The surface this nanobody covers on a lipocalin from Rhipicephalus ticks is a stretch of strands rich in aromatic and aliphatic side chains, bordered by charged loops. All structures and outcomes here are computed, so they are predictions of binding rather than measurements.

Target: MAGMFRITVLALIFTAARKFCNAAEVEAQETSKPNVFKEFWTNYTKVWTIWTTDDYYDCQWEAPANVSESGLQIATHFLYYNISYTWHRYWIFDKNNTLTSVEEPIGVYKRHLVYQNTSCAVLKVELWWFVNASGNNEEEPNDKDERTTTKPDEDGFESRCVASDREGKCLCNSRPHYKVLANDSATEDDLTDCIYAYNETRGRLFKSVKVYKPECKNTQRKYQLVRSH

Starting nanobody: QVQLVESGGGLVQAGGSLRLSCAASGSGYRIIFMGWYRQAPGKQRELVAVIDLDGDPVYADSVEGRSTISSDNAKNTVYLQLSSLKPEDTAVYYCNAVAGHRRHHMGLYAYWGQGTQVTVSS

Residues are numbered sequentially along each chain, without an antibody scheme. Every swap is in the binder, and each design is compared with the parent, the best so far.

## Arginine in CDR1

Binder Ser27 rests against target Lys144, so what does p.Ser27Arg do? Predicted binding is essentially unchanged, and the parent stays. Arg27 lies against target Pro141 instead, apparently trading one peripheral contact for another.

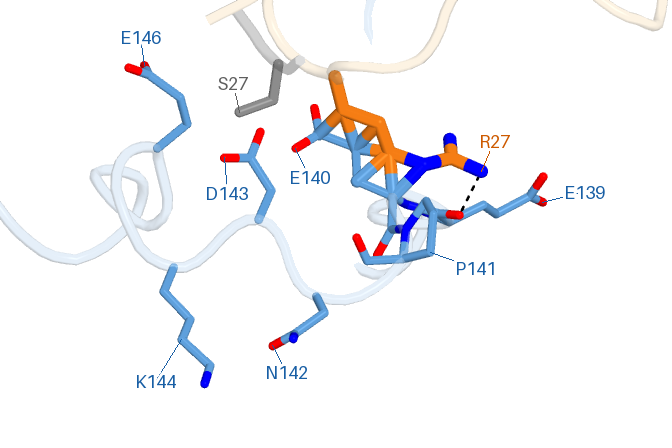
The p.Ser27Arg swap near target Pro141 and Lys144, with the old side chain gray, the new one orange and target residues blue. In every panel, a dashed line is a polar contact in that particular model; the text goes by what most predictions agree on, which may be fewer bonds.

## Leucine in CDR3

Binder Val98 packs against target Tyr80; how does p.Val98Leu fare? It ranks far higher and becomes the parent. Leu98 keeps Tyr80 and also reaches target Tyr85, probably because its extra length fills space between the rings. Binder Trp112 takes over from Asn96 in hydrogen bonding to Tyr80.

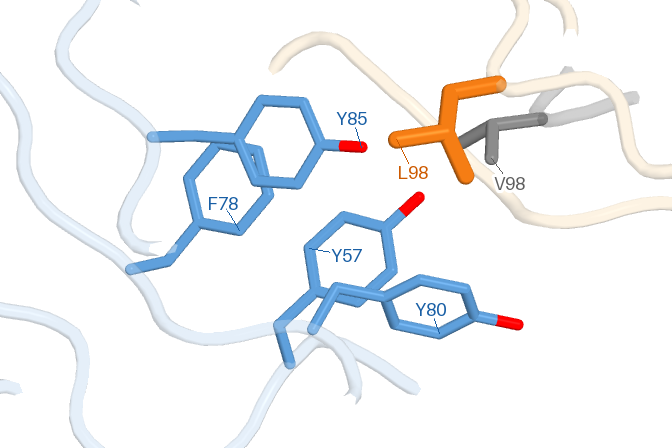
The p.Val98Leu swap among target Tyr57, Phe78, Tyr80 and Tyr85.

## Across the three loops

What follows from combining p.Ser27Trp, p.Gly28Asn, p.Val58Asp and p.Arg103Asn? In this parent, Ser27 and Gly28 have no stable partner, Val58 sits on target Tyr223 and Leu225, and Arg103 grazes target Asp54 and His177.

Predicted binding is much weaker. Trp27 finds target Glu140 and Pro141, and Asn103 makes a backbone hydrogen bond to His177, but Asp58 loses Tyr223. A charge on that hydrophobic patch may be costly, though no swap is isolated.

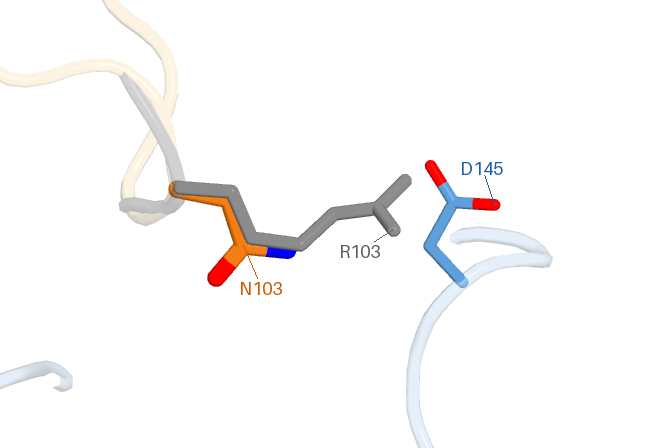
The p.Arg103Asn swap, with target Asp145.

## Exchanging rings

Binder Phe33 spans target Tyr85, Leu225 and Arg227, while Asn96 brushes target Tyr80. Binder His105 touches target Val125 and His177 and bonds through its backbone to target Asp54, and binder Tyr109 meets target Asp55. What happens with p.Phe33Leu, p.Asn96Ile, p.His105Trp and p.Tyr109Ala?

The design ranks far lower. Leu33 retains only Tyr85, Ile96 has no stable partner, Trp105 moves to target Tyr109, and Ala109 scarcely reaches the target. These combined losses plausibly explain the drop.

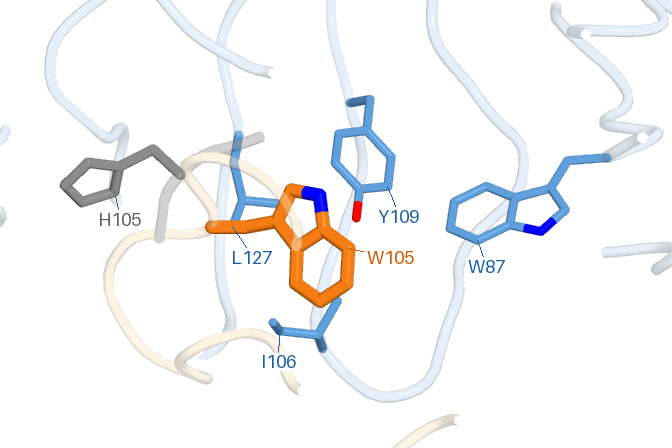
The p.His105Trp swap near target Trp87, Tyr109 and Leu127, with the old binder overlaid on the new pose.

## Threonine and histidine

Binder Ser27 has no lasting contact, and Ala110 lies against target Tyr80. How do p.Ser27Thr and p.Ala110His change things? The predicted effect is negative. Thr27 hydrogen bonds to target Glu139 and His110 still meets Tyr80, but binder Leu98 loses that ring, perhaps crowded out by the histidine.

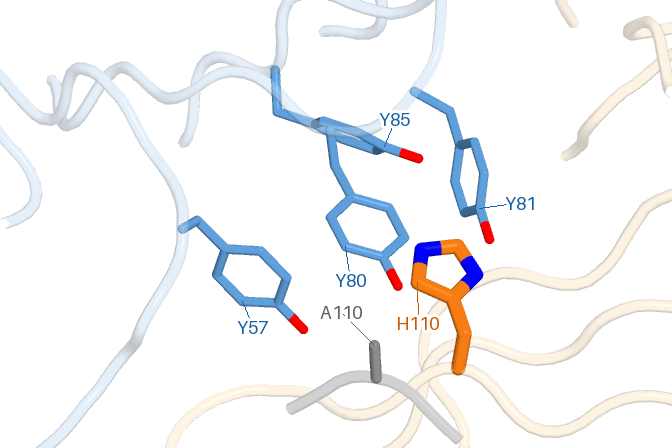
The p.Ala110His swap beside target Tyr57, Tyr80, Tyr81 and Tyr85.

## Arginine and tyrosine in CDR3

With binder His105 held by target Asp54, Val125 and His177, and Ala110 on target Tyr80, what comes of p.His105Arg and p.Ala110Tyr? The pair is predicted to impair binding severely. The pose shifts, and Arg105 only skims the target. Tyr110 touches Tyr80 while binder Leu98 again loses it, suggesting little room at position 110.

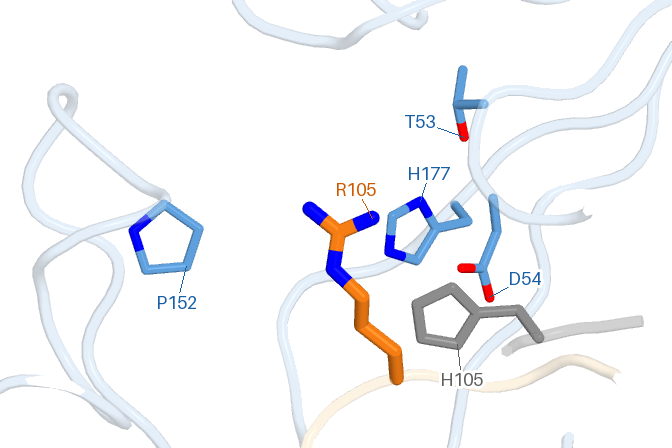
The p.His105Arg swap near target Asp54 and His177, with the old binder overlaid on the new pose.

## A leucine isomer

Binder Leu108 nestles against target Tyr57, Phe78 and Trp87, with a backbone hydrogen bond to Tyr57. Does p.Leu108Ile matter? It ranks lower. Ile108 keeps those partners, so its own contacts do not explain the result. The pose moves and binder His105 loses its bond to target Asp54, possibly because branching nearer the backbone reshapes the loop.

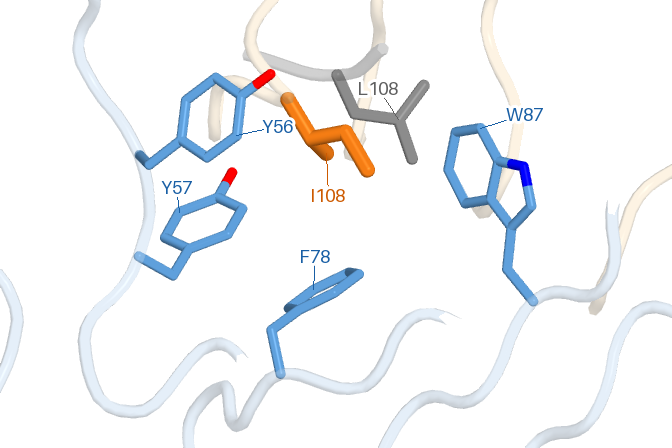
The p.Leu108Ile swap among target Tyr56, Tyr57, Phe78 and Trp87.

## Lysine in CDR3

What does p.Leu98Lys do where the leucine touches target Tyr80 and Tyr85? Predicted binding is far weaker. Lys98 holds only Tyr80, and the binder shifts. Lysine has length, but its charged tip probably suits this aromatic cluster poorly.

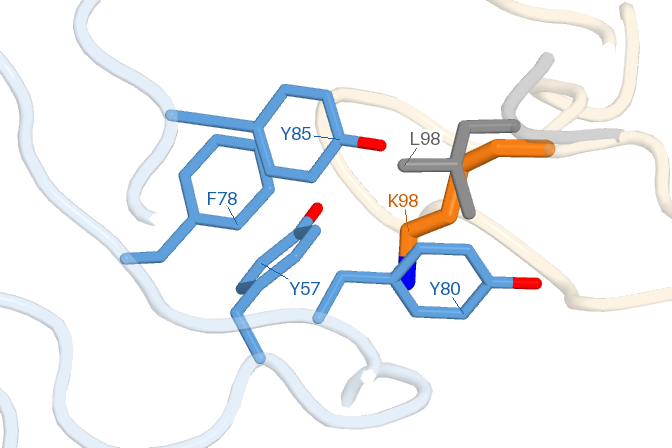
The p.Leu98Lys swap among target Tyr57, Phe78, Tyr80 and Tyr85.

## Redistributing bulk

Binder Phe33 covers target Tyr85, Leu225 and Arg227, and Asp52 forms a salt bridge with Arg227. Binder His104 grazes target Asp54, and Gly107 grazes target Tyr56 and Tyr109. How do p.Phe33Val, p.Asp52Tyr, p.His104Asn and p.Gly107Phe fare together?

The predicted effect is strongly negative. Tyr52 and Phe107 find packing partners, but Val33 keeps only Leu225, and in the shifted pose the salt bridges to target Arg227 and Lys222 disappear. The new packing apparently cannot repay those losses.

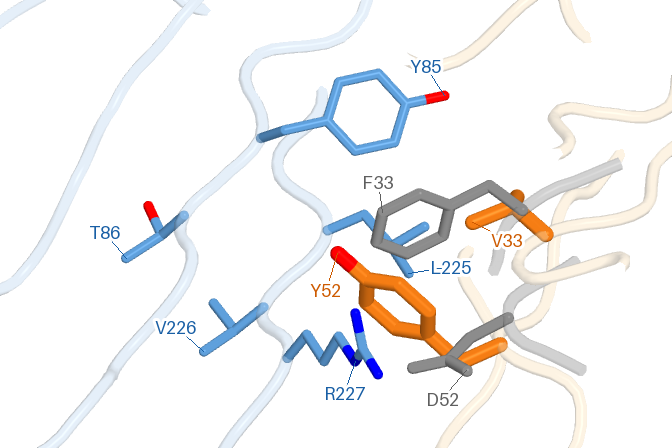
The p.Asp52Tyr and p.Phe33Val swaps near target Tyr85, Leu225 and Arg227.

## CDR1 and CDR3 together

What about p.Gly28Asp, p.Phe33Ser, p.Met106Tyr and p.Leu108Ile? Gly28 has no stable contact, Phe33 covers target Tyr85, Leu225 and Arg227, Met106 touches target Tyr56, and Leu108 meets target Tyr57, Phe78 and Trp87.

This design ranks much lower. Tyr106 packs along target Val125 to Leu127 in an altered pose, but Ser33 hardly reaches Tyr85. Losing the ring may contribute, as may Ile108, which ranks lower alone.

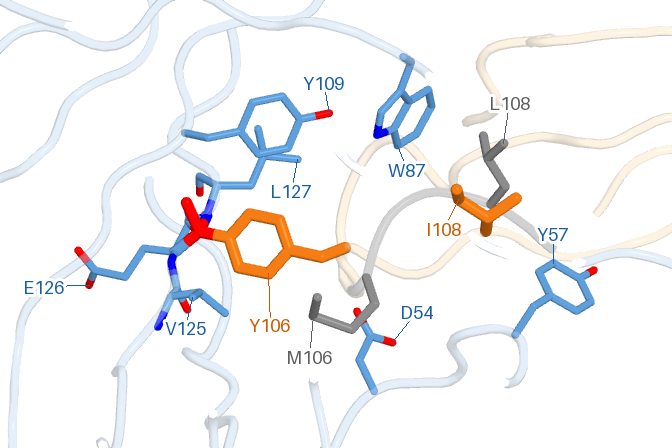
The p.Met106Tyr and p.Leu108Ile swaps near target Tyr57, Trp87 and Leu127, with the old binder overlaid on the new pose.

## Smaller neighbours

Binder His105 contacts target Asp54, Val125 and His177, and Met106 leans on target Tyr56. What is the effect of p.His105Ser with p.Met106Ala? The pair is predicted to improve binding and is carried forward. The pose adjusts, with Ser105 hydrogen bonding to target Asp54 and Ala106 settling against target Tyr109, Glu126 and Leu127. Smaller side chains may let the loop seat better, though neither swap is tested alone.

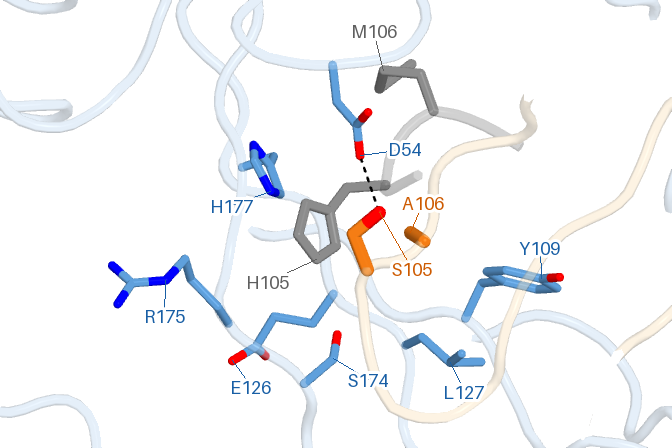
The p.His105Ser and p.Met106Ala swaps near target Asp54, Tyr109, Glu126 and Leu127, with the old binder overlaid on the new pose.

## Aspartate and glycine

Binder Ile32 packs on target Arg227, and Arg103 now lies against target Trp129 and Glu140. Where do p.Ile32Asp and p.Arg103Gly lead? Predicted binding is weaker. Asp32 gains a salt bridge to Arg227, while Gly103 has no stable contact. The bridge may not repay the cost of stripping water from the aspartate, but the two effects cannot be separated.

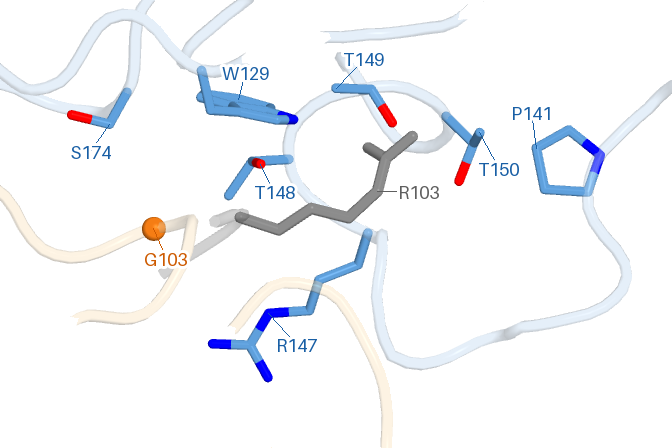
The p.Arg103Gly swap near target Trp129, Pro141 and Arg147.

## Moving a charge

Binder Tyr29 and Leu53 lack stable partners, Asp52 bonds to target Tyr85 and Arg227, and Arg103 touches target Trp129 and Glu140. What results from p.Tyr29Leu, p.Asp52Ser, p.Leu53Asp and p.Arg103Gly?

The design ranks higher and becomes the parent. Asp53 takes over the salt bridge to Arg227, despite lying near target Glu103, which binder Arg30 now pairs with. Ser52 stays against Arg227, while Leu29 and Gly103 barely engage. The rearranged charges are a plausible cause, and since Gly103 also appears in the preceding design, it evidently does not decide the outcome alone.

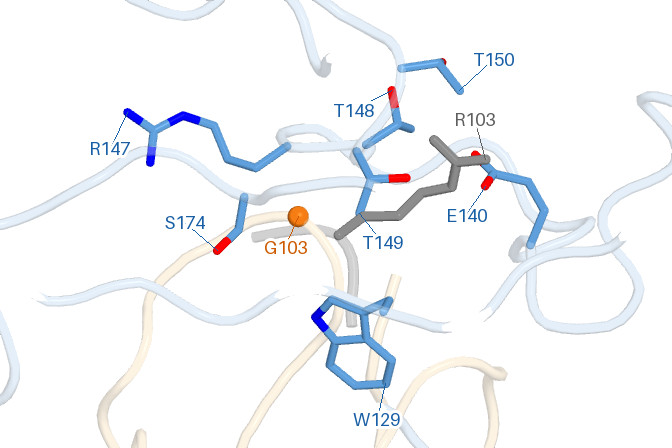
The p.Arg103Gly swap near target Trp129, Glu140 and Ser174.

## Arginine in CDR2

Binder Val50 sits against target Ile83 and Leu225, so how does p.Val50Arg compare? It ranks lower and is not kept. The pose shifts as Arg50 hydrogen bonds to the backbone of target Ser84 and packs on Tyr85. It gives up both aliphatic partners, which probably suit a compact nonpolar residue better.

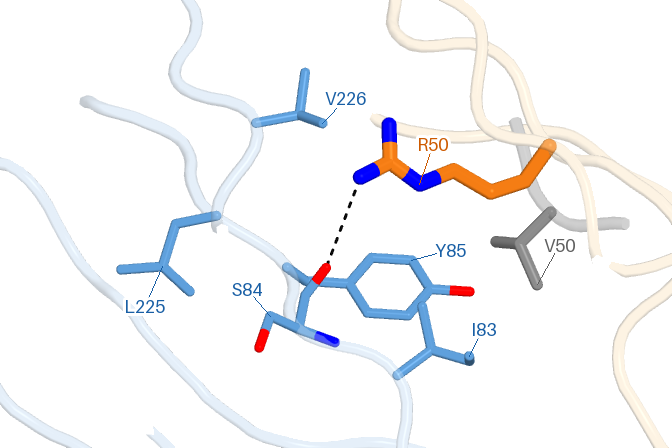
The p.Val50Arg swap among target Ile83, Ser84, Tyr85 and Leu225.

## What the predictions favor

The best design carries p.Tyr29Leu, p.Asp52Ser, p.Leu53Asp, p.Val98Leu, p.Arg103Gly, p.His105Ser and p.Met106Ala. It ranks far above the start, with a confidently predicted interface.

Final nanobody: QVQLVESGGGLVQAGGSLRLSCAASGSGLRIIFMGWYRQAPGKQRELVAVISDDGDPVYADSVEGRSTISSDNAKNTVYLQLSSLKPEDTAVYYCNALAGHRGHSAGLYAYWGQGTQVTVSS

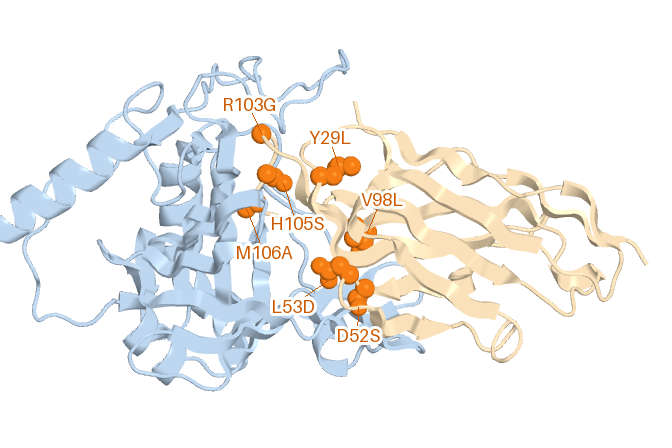
The final complex, with the target pale blue, the binder pale orange and side chains that differ from the start as orange spheres.

Against the target's aromatic cluster of Tyr57, Phe78, Tyr80, Tyr85 and Trp87, the predictions favor leucine at binder positions 98 and 108, the former giving the clearest single gain. Target Ile83, Tyr223 and Leu225 appear to suit nonpolar partners, supplied by binder Val50, Val58 and Phe33.

Evidence from combined swaps supports keeping that ring at binder position 33, small residues at 105, 106 and 110, and an aspartate at 53 facing target Arg227. Binder Arg30 and Asp61 complete the modelled charge pairs with target Glu103 and Lys222.

The predictions argue against charges at binder positions 50 and 98, isoleucine at 108 and, less certainly, aspartate at 32 or 58 and added bulk beside target Tyr80 at position 110.